# Ranking minibinder variants against a DUF1311 domain-containing protein

The target was a DUF1311 domain-containing protein from Pseudomonadaceae.

Target sequence: MPVVFLLTGMVLPPVALANEAAKNLIISCKKLEGIYEKRDKQQFLAGLTTSTSDALRAGYCRGVLDEFRRTGDFCAQRDWYKQAVHIASYSAYAEELPSVDSLLRQSCES

Starting minibinder: QNYDFREIVREGASLAGLDDVSEDEIEEIAEIYQEVNEEQEASAGVGFSRKELVLHAYGFFFLKYVLGLGPDFPN

Predicted starting complex, target first:
């Protein structure tokens, strides 16, 4: 018996949860880099143009890196900020992103 | 997920070595952080985990008070 059917609702596509953690980390590290660049170039303007929300997001980049360096494998990069800049270099909206673990490990070779 | 954001903020400050952050600052940050988490839920369908929330707060206090990012960075 052939059935003519109506699609009765929008099936919510799965959110790309595998990429969301990596996207959040990349965005957080971009925020952090922006704050550092403002401070280095125009220290007077960094505080005026940085919201508490942006500072919280930037803080996540630092927090994740500090946890990784405390608990993770050997990391040849001694400068945590250079790790942050490496992660910030990725596009947060690319179709495929490295995992958080890959981002962190790759930042050790920058 | 019904987190106590004030407790999370206090935990982050404690991890950064700060035990004298004013209750007013804790409350202000907790309110903003609740909004940030609500935005995450809206866009991603799920908010941050408790560990992720603590790392946000830890990193914020570390940048502000330990790195001394000047008066133009949020204190």
């Amino acid at each position: 018996m052939p059935v003519v059917f109506l699609l009765t609702g929008m099936v919510l596509p799965p959110v790309a949860l595998a990429n969301e953690a990596a996207k959040n980390l990349i965005i957080s590290c971009k925020k952090l880099e922006g704050i550092y660049e403002k401070r280095d170039k125009q220290q007077f303007l960094a505080g005026l143009t940085t919201s508490t929300s942006d500072a919280l997001r930037a803080g996540y980049c630092r927090g994740v890196l500090d946890e990784f360096r405390r608990t993770g494998d050997f990391c040849a990069q001694r400068d945590w900020y250079k790790q942050a800049v490496h992660i910030a270099s990725y596009s947060a909206y690319a179709e495929e992103l490295p995992s958080v673990d890959s981002l962190l490990r790759q930042s050790c070779e920058s | 997920q019904n987190y106590d954001f004030r407790e999370i903020v206090r935990e982050g400050a404690s991890l950064a070595g700060l035990d004298d952050v004013s209750e007013d600052e804790i409350e202000e940050i907790a309110e903003i952080y609740q909004e940030v988490n609500e935005e995450q839920e809206a866009s991603a369908g799920v908010g941050f985990s408790r560990k992720e929330l603590v790392l946000h707060a830890y990193g914020f206090f570390f940048l502000k008070y330990v790195l001394g990012l000047g008066p133009d960075f949020p204190n």

Every structure and every effect on binding described here was computed, not measured in an experiment.

## The helices facing target Leu56, Tyr60 and Glu20

The binder's phenylalanine 60 to tyrosine variant was compared with the starting design, and its predicted binding was judged better. Both rings, on the binder's third helix, rested against target Thr52, Ala55 and Leu56. The added hydroxyl may suit this partly polar patch, but the unchanged contacts did not explain the gain. This variant became the working design.

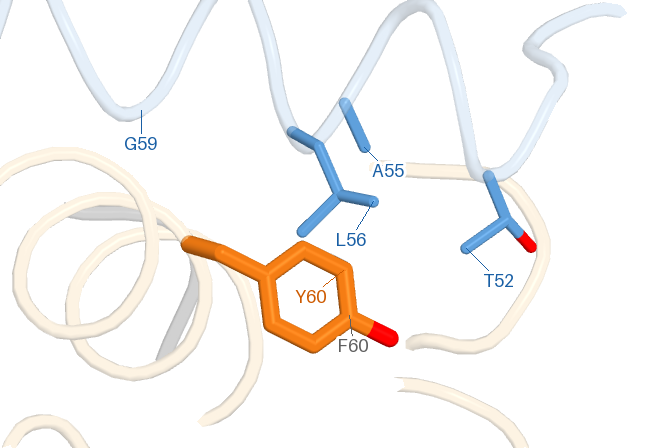
Binder phenylalanine 60 (gray) to tyrosine (orange), with target Thr52, Ala55, Leu56 and Gly59 in blue. Here and below, any dashes link polar atoms that lie close in one sampled model; the text follows the consensus of the predictions, so the two can differ.

Histidine 56 to tyrosine was predicted to be strongly affinity-lowering. Binder His56, also on the third helix, had leaned on target Tyr60, whereas the variant could not be placed reliably on the target. The larger ring may have been hard to accommodate in this particular design, and histidine stayed.

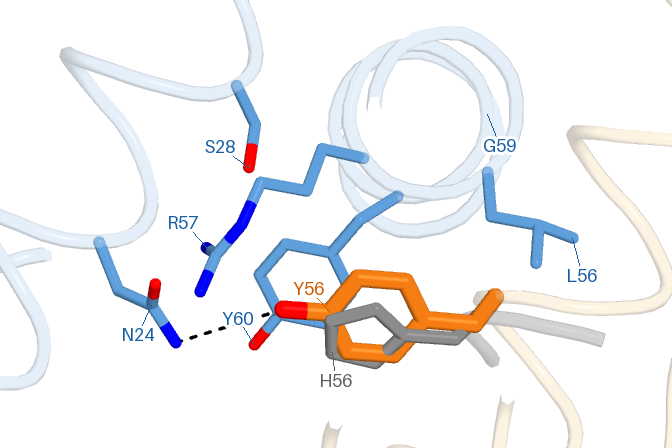
Binder histidine 56 to tyrosine, near target Leu56, Arg57 and Tyr60.

Here is what isoleucine 32 to tyrosine did: it lowered predicted affinity. From the second helix, binder Ile32 had touched target Thr52, Ser53 and Leu56. Tyrosine lost the Ser53 contact, and the binder's own Tyr60 came away from target Thr52. A bulky ring here probably disturbed the neighbouring packing, and the mutation was dropped.

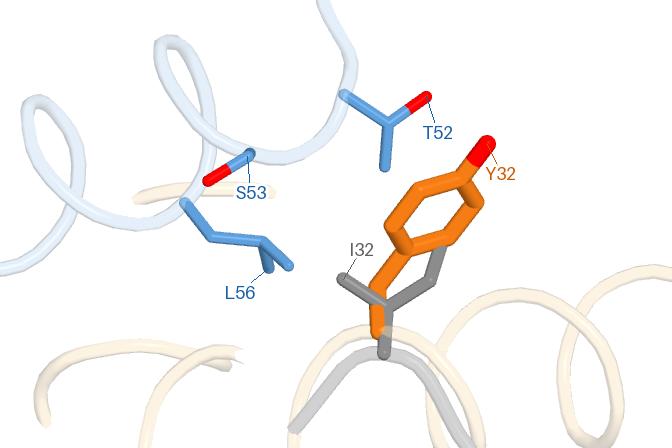
Binder isoleucine 32 to tyrosine, beside target Thr52, Ser53 and Leu56.

With alanine 44 to leucine in place, the modelled binder appeared to fall far short of the working design. Binder Ala44, on the second helix, had set its methyl group against target Glu20. Leucine left no dependable binding arrangement, perhaps because there was little room for a larger, greasy group beside that acid. Alanine was kept.

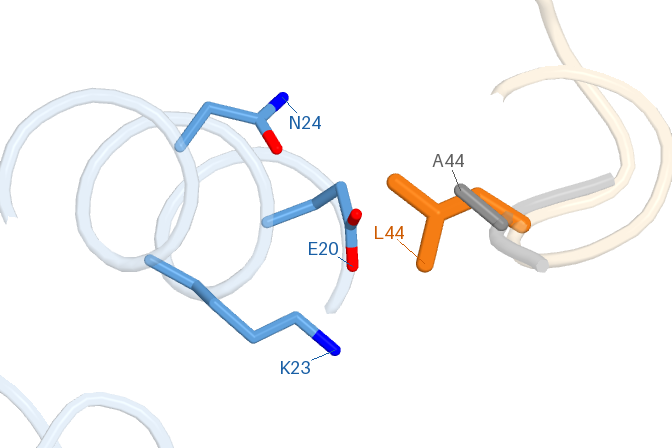
Binder alanine 44 to leucine, laid onto the earlier design's pose, with target Glu20, Lys23 and Asn24.

Introduced into the binder, histidine 56 to tryptophan gave a predicted affinity that was severely compromised. As with tyrosine, histidine's contact with target Tyr60 gave way to an uncertain placement of the whole binder. Bulk was again a possible cause, though no reliable contacts could confirm it. The working design kept His56.

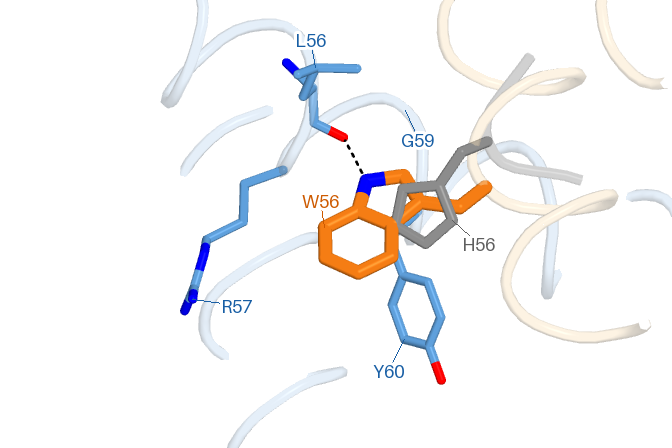
Binder histidine 56 to tryptophan, near target Leu56, Arg57 and Tyr60.

## The tail loop and the helix contacts around it

As for aspartate 72 to leucine, predicted binding improved greatly. Binder Asp72, in the loop after the third helix, had no consistent partner in the working design. Leu72 nestled against target Ile35, Lys38 and Arg39, and its backbone formed a hydrogen bond with that of target Thr50. Meanwhile, binder Leu69 lost its contact with target Arg39.

An acid might look like the natural partner for lysine and arginine, but both carry their charges on long hydrocarbon stems. Together with target Ile35, those stems probably offered a surface better suited to leucine. The mutation joined Tyr60 in the working design.

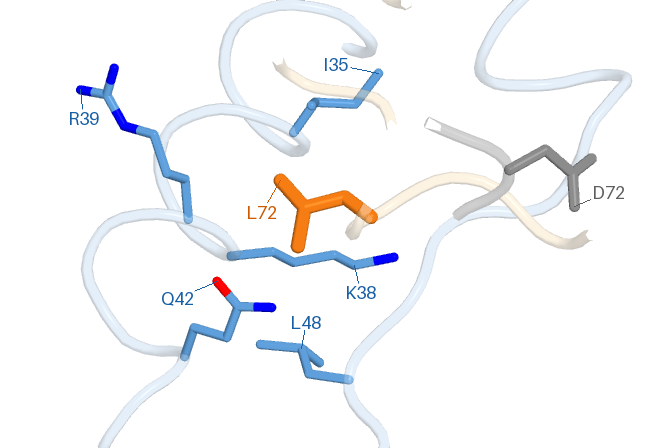
Binder aspartate 72 to leucine, with the old binder laid onto the new pose beside target Ile35, Lys38 and Arg39.

The isoleucine 32 to serine variant was weighed against this new working design, and its computed binding was about equivalent. Serine kept the contact with target Thr52 but no longer reached Ser53 or Leu56. Given the earlier tyrosine result, this position seemed to tolerate losing bulk better than gaining it. Isoleucine remained.

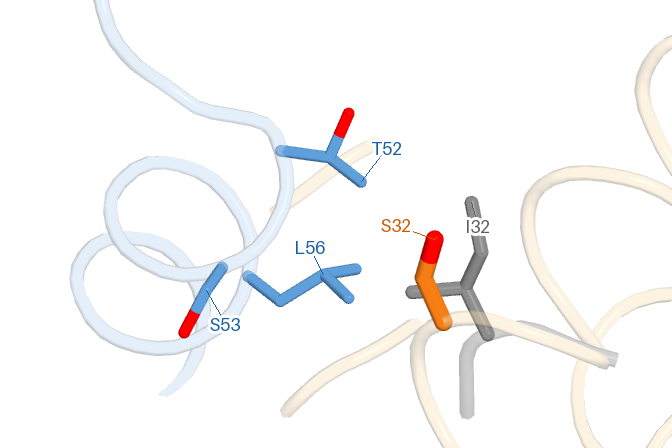
Binder isoleucine 32 to serine, beside target Thr52, Ser53 and Leu56.

Leucine 63 to tyrosine came out as sharply affinity-lowering in the predictions. Binder Leu63, on the third helix, had fitted among target Leu32, Ala58 and Arg62. With tyrosine, no trustworthy complex emerged, suggesting that a long, rigid ring could not use the same space. The variant was set aside.

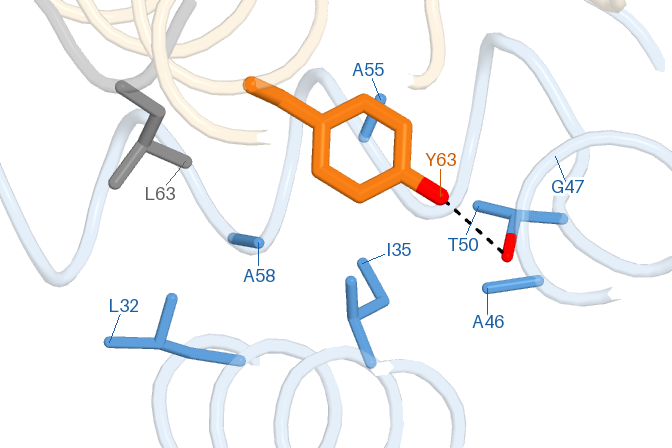
Binder leucine 63 to tyrosine, with target Leu32, Ile35, Ala55 and Ala58.

Changing leucine 69 to valine cut predicted affinity steeply. In the binder's tail loop, Leu69 had rested on target Tyr36, while the shorter valine only grazed target Arg39. Farther away, binder Val36 left target Ser53, and binder Gln40 lost its hydrogen bond to target Glu20. Valine was hydrophobic too, but apparently lacked the reach, so leucine stayed.

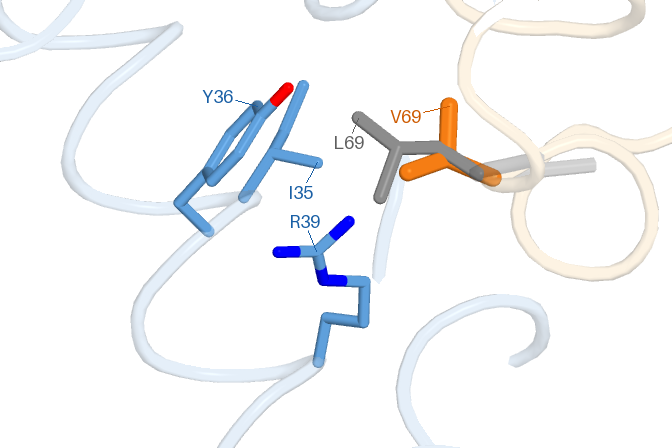
Binder leucine 69 to valine, near target Ile35, Tyr36 and Arg39.

With leucine 69 to methionine in place, the binder was predicted to underperform the working design. Methionine still reached target Tyr36, and binder Pro74 picked up target Thr50. However, binder Leu72 lost its backbone hydrogen bond to that threonine, and binder Ile32 slipped off target Ser53. The flexible side chain may have seated the loop less well than branched leucine, and it was not adopted.

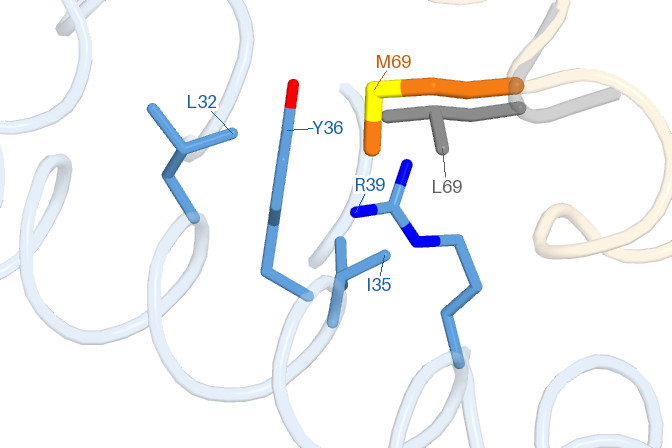
Binder leucine 69 to methionine, with target Leu32, Ile35, Tyr36 and Arg39.

Introducing leucine 69 to asparagine left the expected affinity badly compromised. Asparagine gave up target Tyr36 and found no lasting replacement. Binder Pro71 gained a backbone hydrogen bond with target Gly47, but binder Val36, Gln40 and Leu63 parted from target Ser53, Glu20 and Ala58, respectively. Together, the substitutions at position 69 suggested a need for both reach and a hydrophobic shape, and leucine was retained.

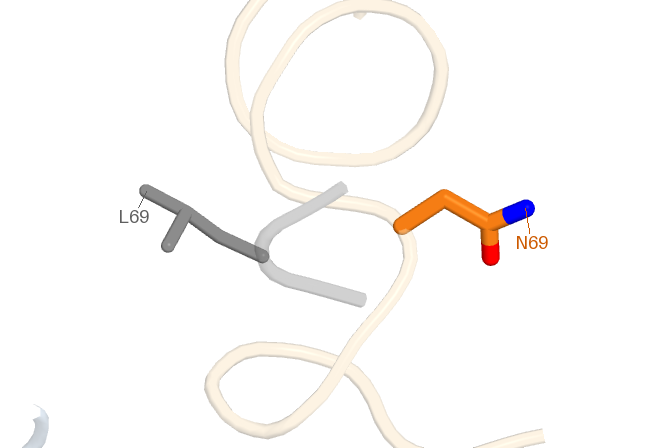
Binder leucine 69 to asparagine, with the old binder laid onto the new pose and no target residue near enough to draw.

In the case of leucine 72 to tyrosine, modelled binding was essentially unaffected. Tyrosine lay against target Arg39 without leucine's contacts to Ile35 and Lys38 or its backbone bond to Thr50, while binder Pro74 gained a contact with target Thr50. That hydrogen bond therefore seemed dispensable, and a sizeable side chain against target Arg39 may have mattered more. Leu72 stayed in the working design.

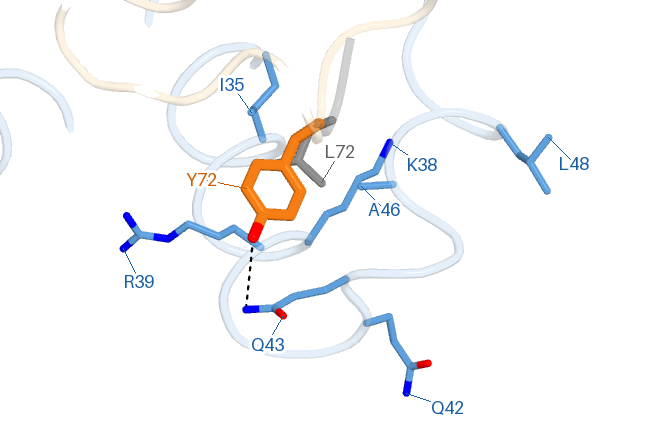
Binder leucine 72 to tyrosine, beside target Ile35, Lys38 and Arg39.

## The third helix along target Arg62 and Glu67

The leucine 63 to aspartate variant was set against the working design, and its predicted binding was judged worse. Aspartate traded leucine's packing against target Leu32, Ala58 and Arg62 for a salt bridge to Arg62, plus a hydrogen bond and contact with target Tyr36. Binder Leu69 regained target Arg39, but binder Leu67 lost target Trp80. The new polar bonds probably could not repay the lost hydrophobic packing and the cost of stripping water from a charge. Leucine was kept.

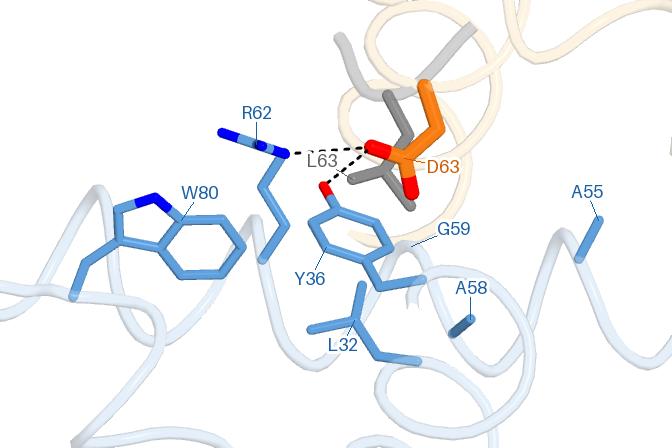
Binder leucine 63 to aspartate, among target Leu32, Tyr36, Ala58, Arg62 and Trp80.

Phenylalanine 62 to valine was predicted to be roughly affinity-preserving. Both side chains met target Arg62 from the binder's third helix. Aromatic rings can interact favorably with arginine, but a small hydrophobic group seemed to serve just as well here. The working design kept Phe62.

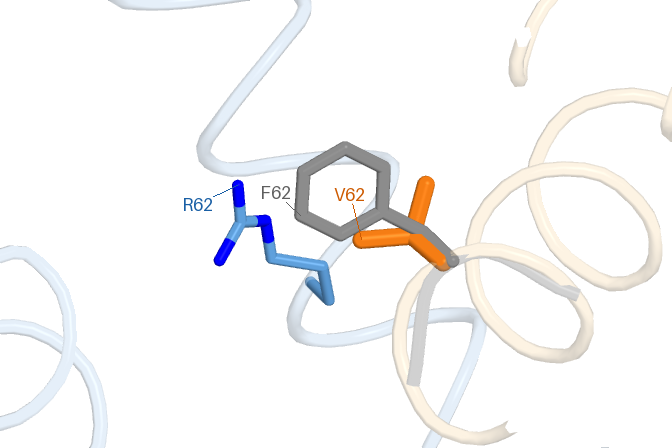
Binder phenylalanine 62 to valine, next to target Arg62.

Here is what leucine 55 to aspartate did: it greatly lowered computed affinity. Binder Leu55 had covered target Tyr60, Gly63 and Val64. Aspartate held on to only the tyrosine and brought its negative charge close to target Glu67. Lost packing and charge repulsion likely acted together, and the mutation was discarded.

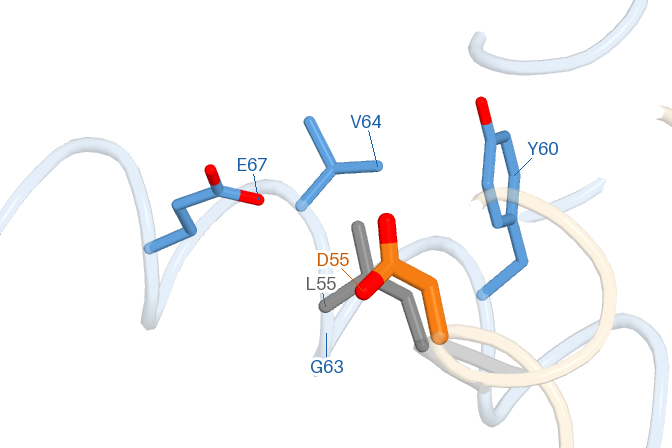
Binder leucine 55 to aspartate, with target Tyr60, Gly63, Val64 and Glu67.

## The side chains around target Leu56 and Arg62

With tyrosine 33 to tryptophan in place, the modelled binder appeared to match the working design. Either ring, on the binder's second helix, touched target Leu56, but with tryptophan the neighbouring binder Ile32 lost its own contact there. Extra aromatic surface seemed to offer no net benefit, and the mutation was not carried forward.

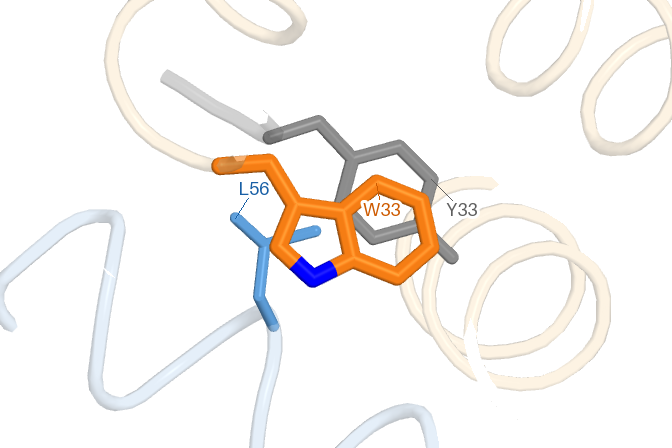
Binder tyrosine 33 to tryptophan, next to target Leu56.

Introduced again, now into the binder carrying Leu72, histidine 56 to tyrosine gave a predicted affinity that was about conserved. Histidine had touched target Arg57 and Tyr60, and tyrosine added Leu56. Binder Glu28 gained packing and a hydrogen bond with target Thr52, while binder Ile32 and Val36 left target Ser53 and binder Gln40 lost its bond to target Glu20.

The same mutation had been very costly in the earlier prediction. Position 72 was the only difference between the two backgrounds, so a better anchored tail may have let the helices adjust without losing their place. With no gain from tyrosine, histidine stayed.

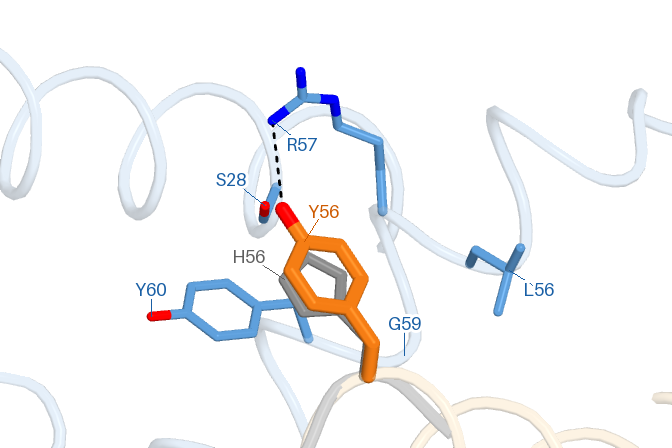
Binder histidine 56 to tyrosine, with target Ser28, Leu56, Arg57 and Tyr60.

As for phenylalanine 62 to histidine, predicted binding was largely unaffected. The more polar ring still lay against target Arg62, which binder Leu67 now also touched, while binder Val36 lost target Ser53. Like valine before it, histidine suggested a permissive position. The working design was unchanged.

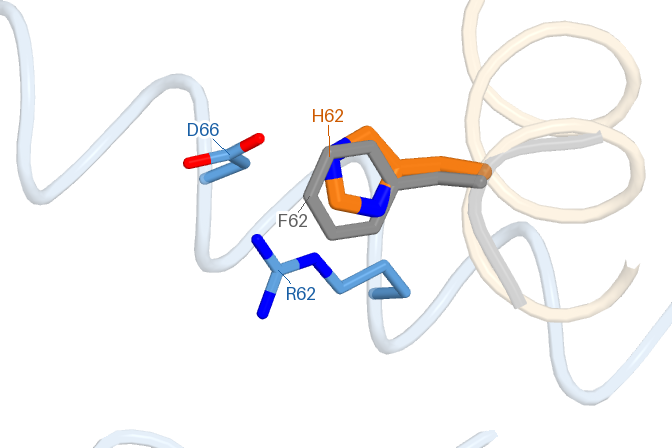
Binder phenylalanine 62 to histidine, near target Arg62 and Asp66.

The tyrosine 33 to leucine variant was compared with the working design, and its predicted binding was judged better. Leucine kept the contact with target Leu56. Binder His56 now reached that residue too, and binder Leu55 extended its packing to target Glu67. Since tryptophan had brought no benefit, a more compact side chain plausibly let the helices settle closer to the target. The mutation was kept.

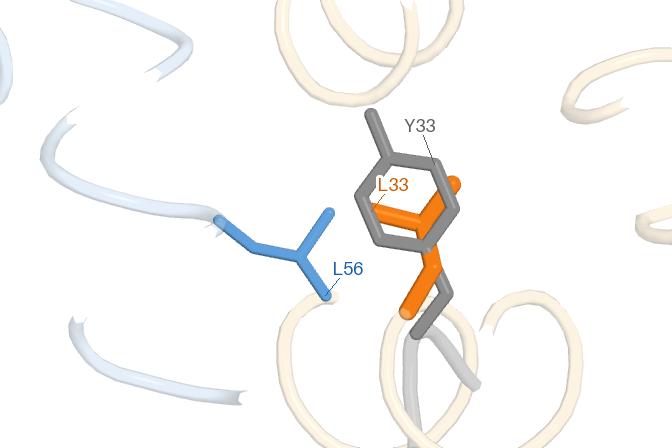
Binder tyrosine 33 to leucine, next to target Leu56.

## The interface as a whole

The best design combined phenylalanine 60 to tyrosine, aspartate 72 to leucine and tyrosine 33 to leucine. Its predicted binding was far better than that of the start, and its interface was modelled with confidence.

Final minibinder: QNYDFREIVREGASLAGLDDVSEDEIEEIAEILQEVNEEQEASAGVGFSRKELVLHAYGYFFLKYVLGLGPLFPN

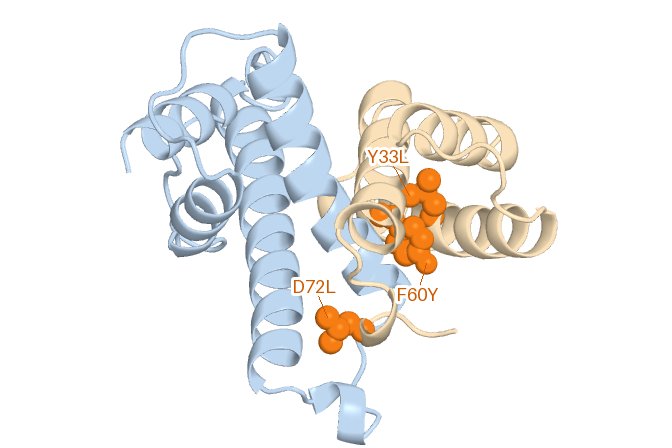
The whole final complex, with the target pale blue, the binder pale orange and the side chains that differ from the start as orange spheres.

The predictions favored hydrophobic side chains sized to their sites. On the helices, that meant binder Leu55 over target Tyr60 and Val64, binder Leu63 against target Leu32 and Ala58, and binder Leu33 and Tyr60 around target Leu56. In the tail, they favored binder Leu69 on target Tyr36, and leucine or tyrosine over aspartate at position 72, beside target Arg39. Binder Lys51, Glu52 and Tyr58 made polar links to target Glu67, Tyr60 and Asp66, respectively, though no variant tested their worth.

Binder position 62 tolerated valine or histidine, and position 32 could shrink to serine. Histidine was the safest choice at 56, where tyrosine was tolerated only alongside Leu72 and tryptophan, tried only without it, fared very poorly. The predictions argued against tyrosine at 32 or 63, leucine in place of Ala44, and shorter, more flexible or polar replacements for Leu69. They also disfavored aspartate at 55 or 63, even where it gained a salt bridge.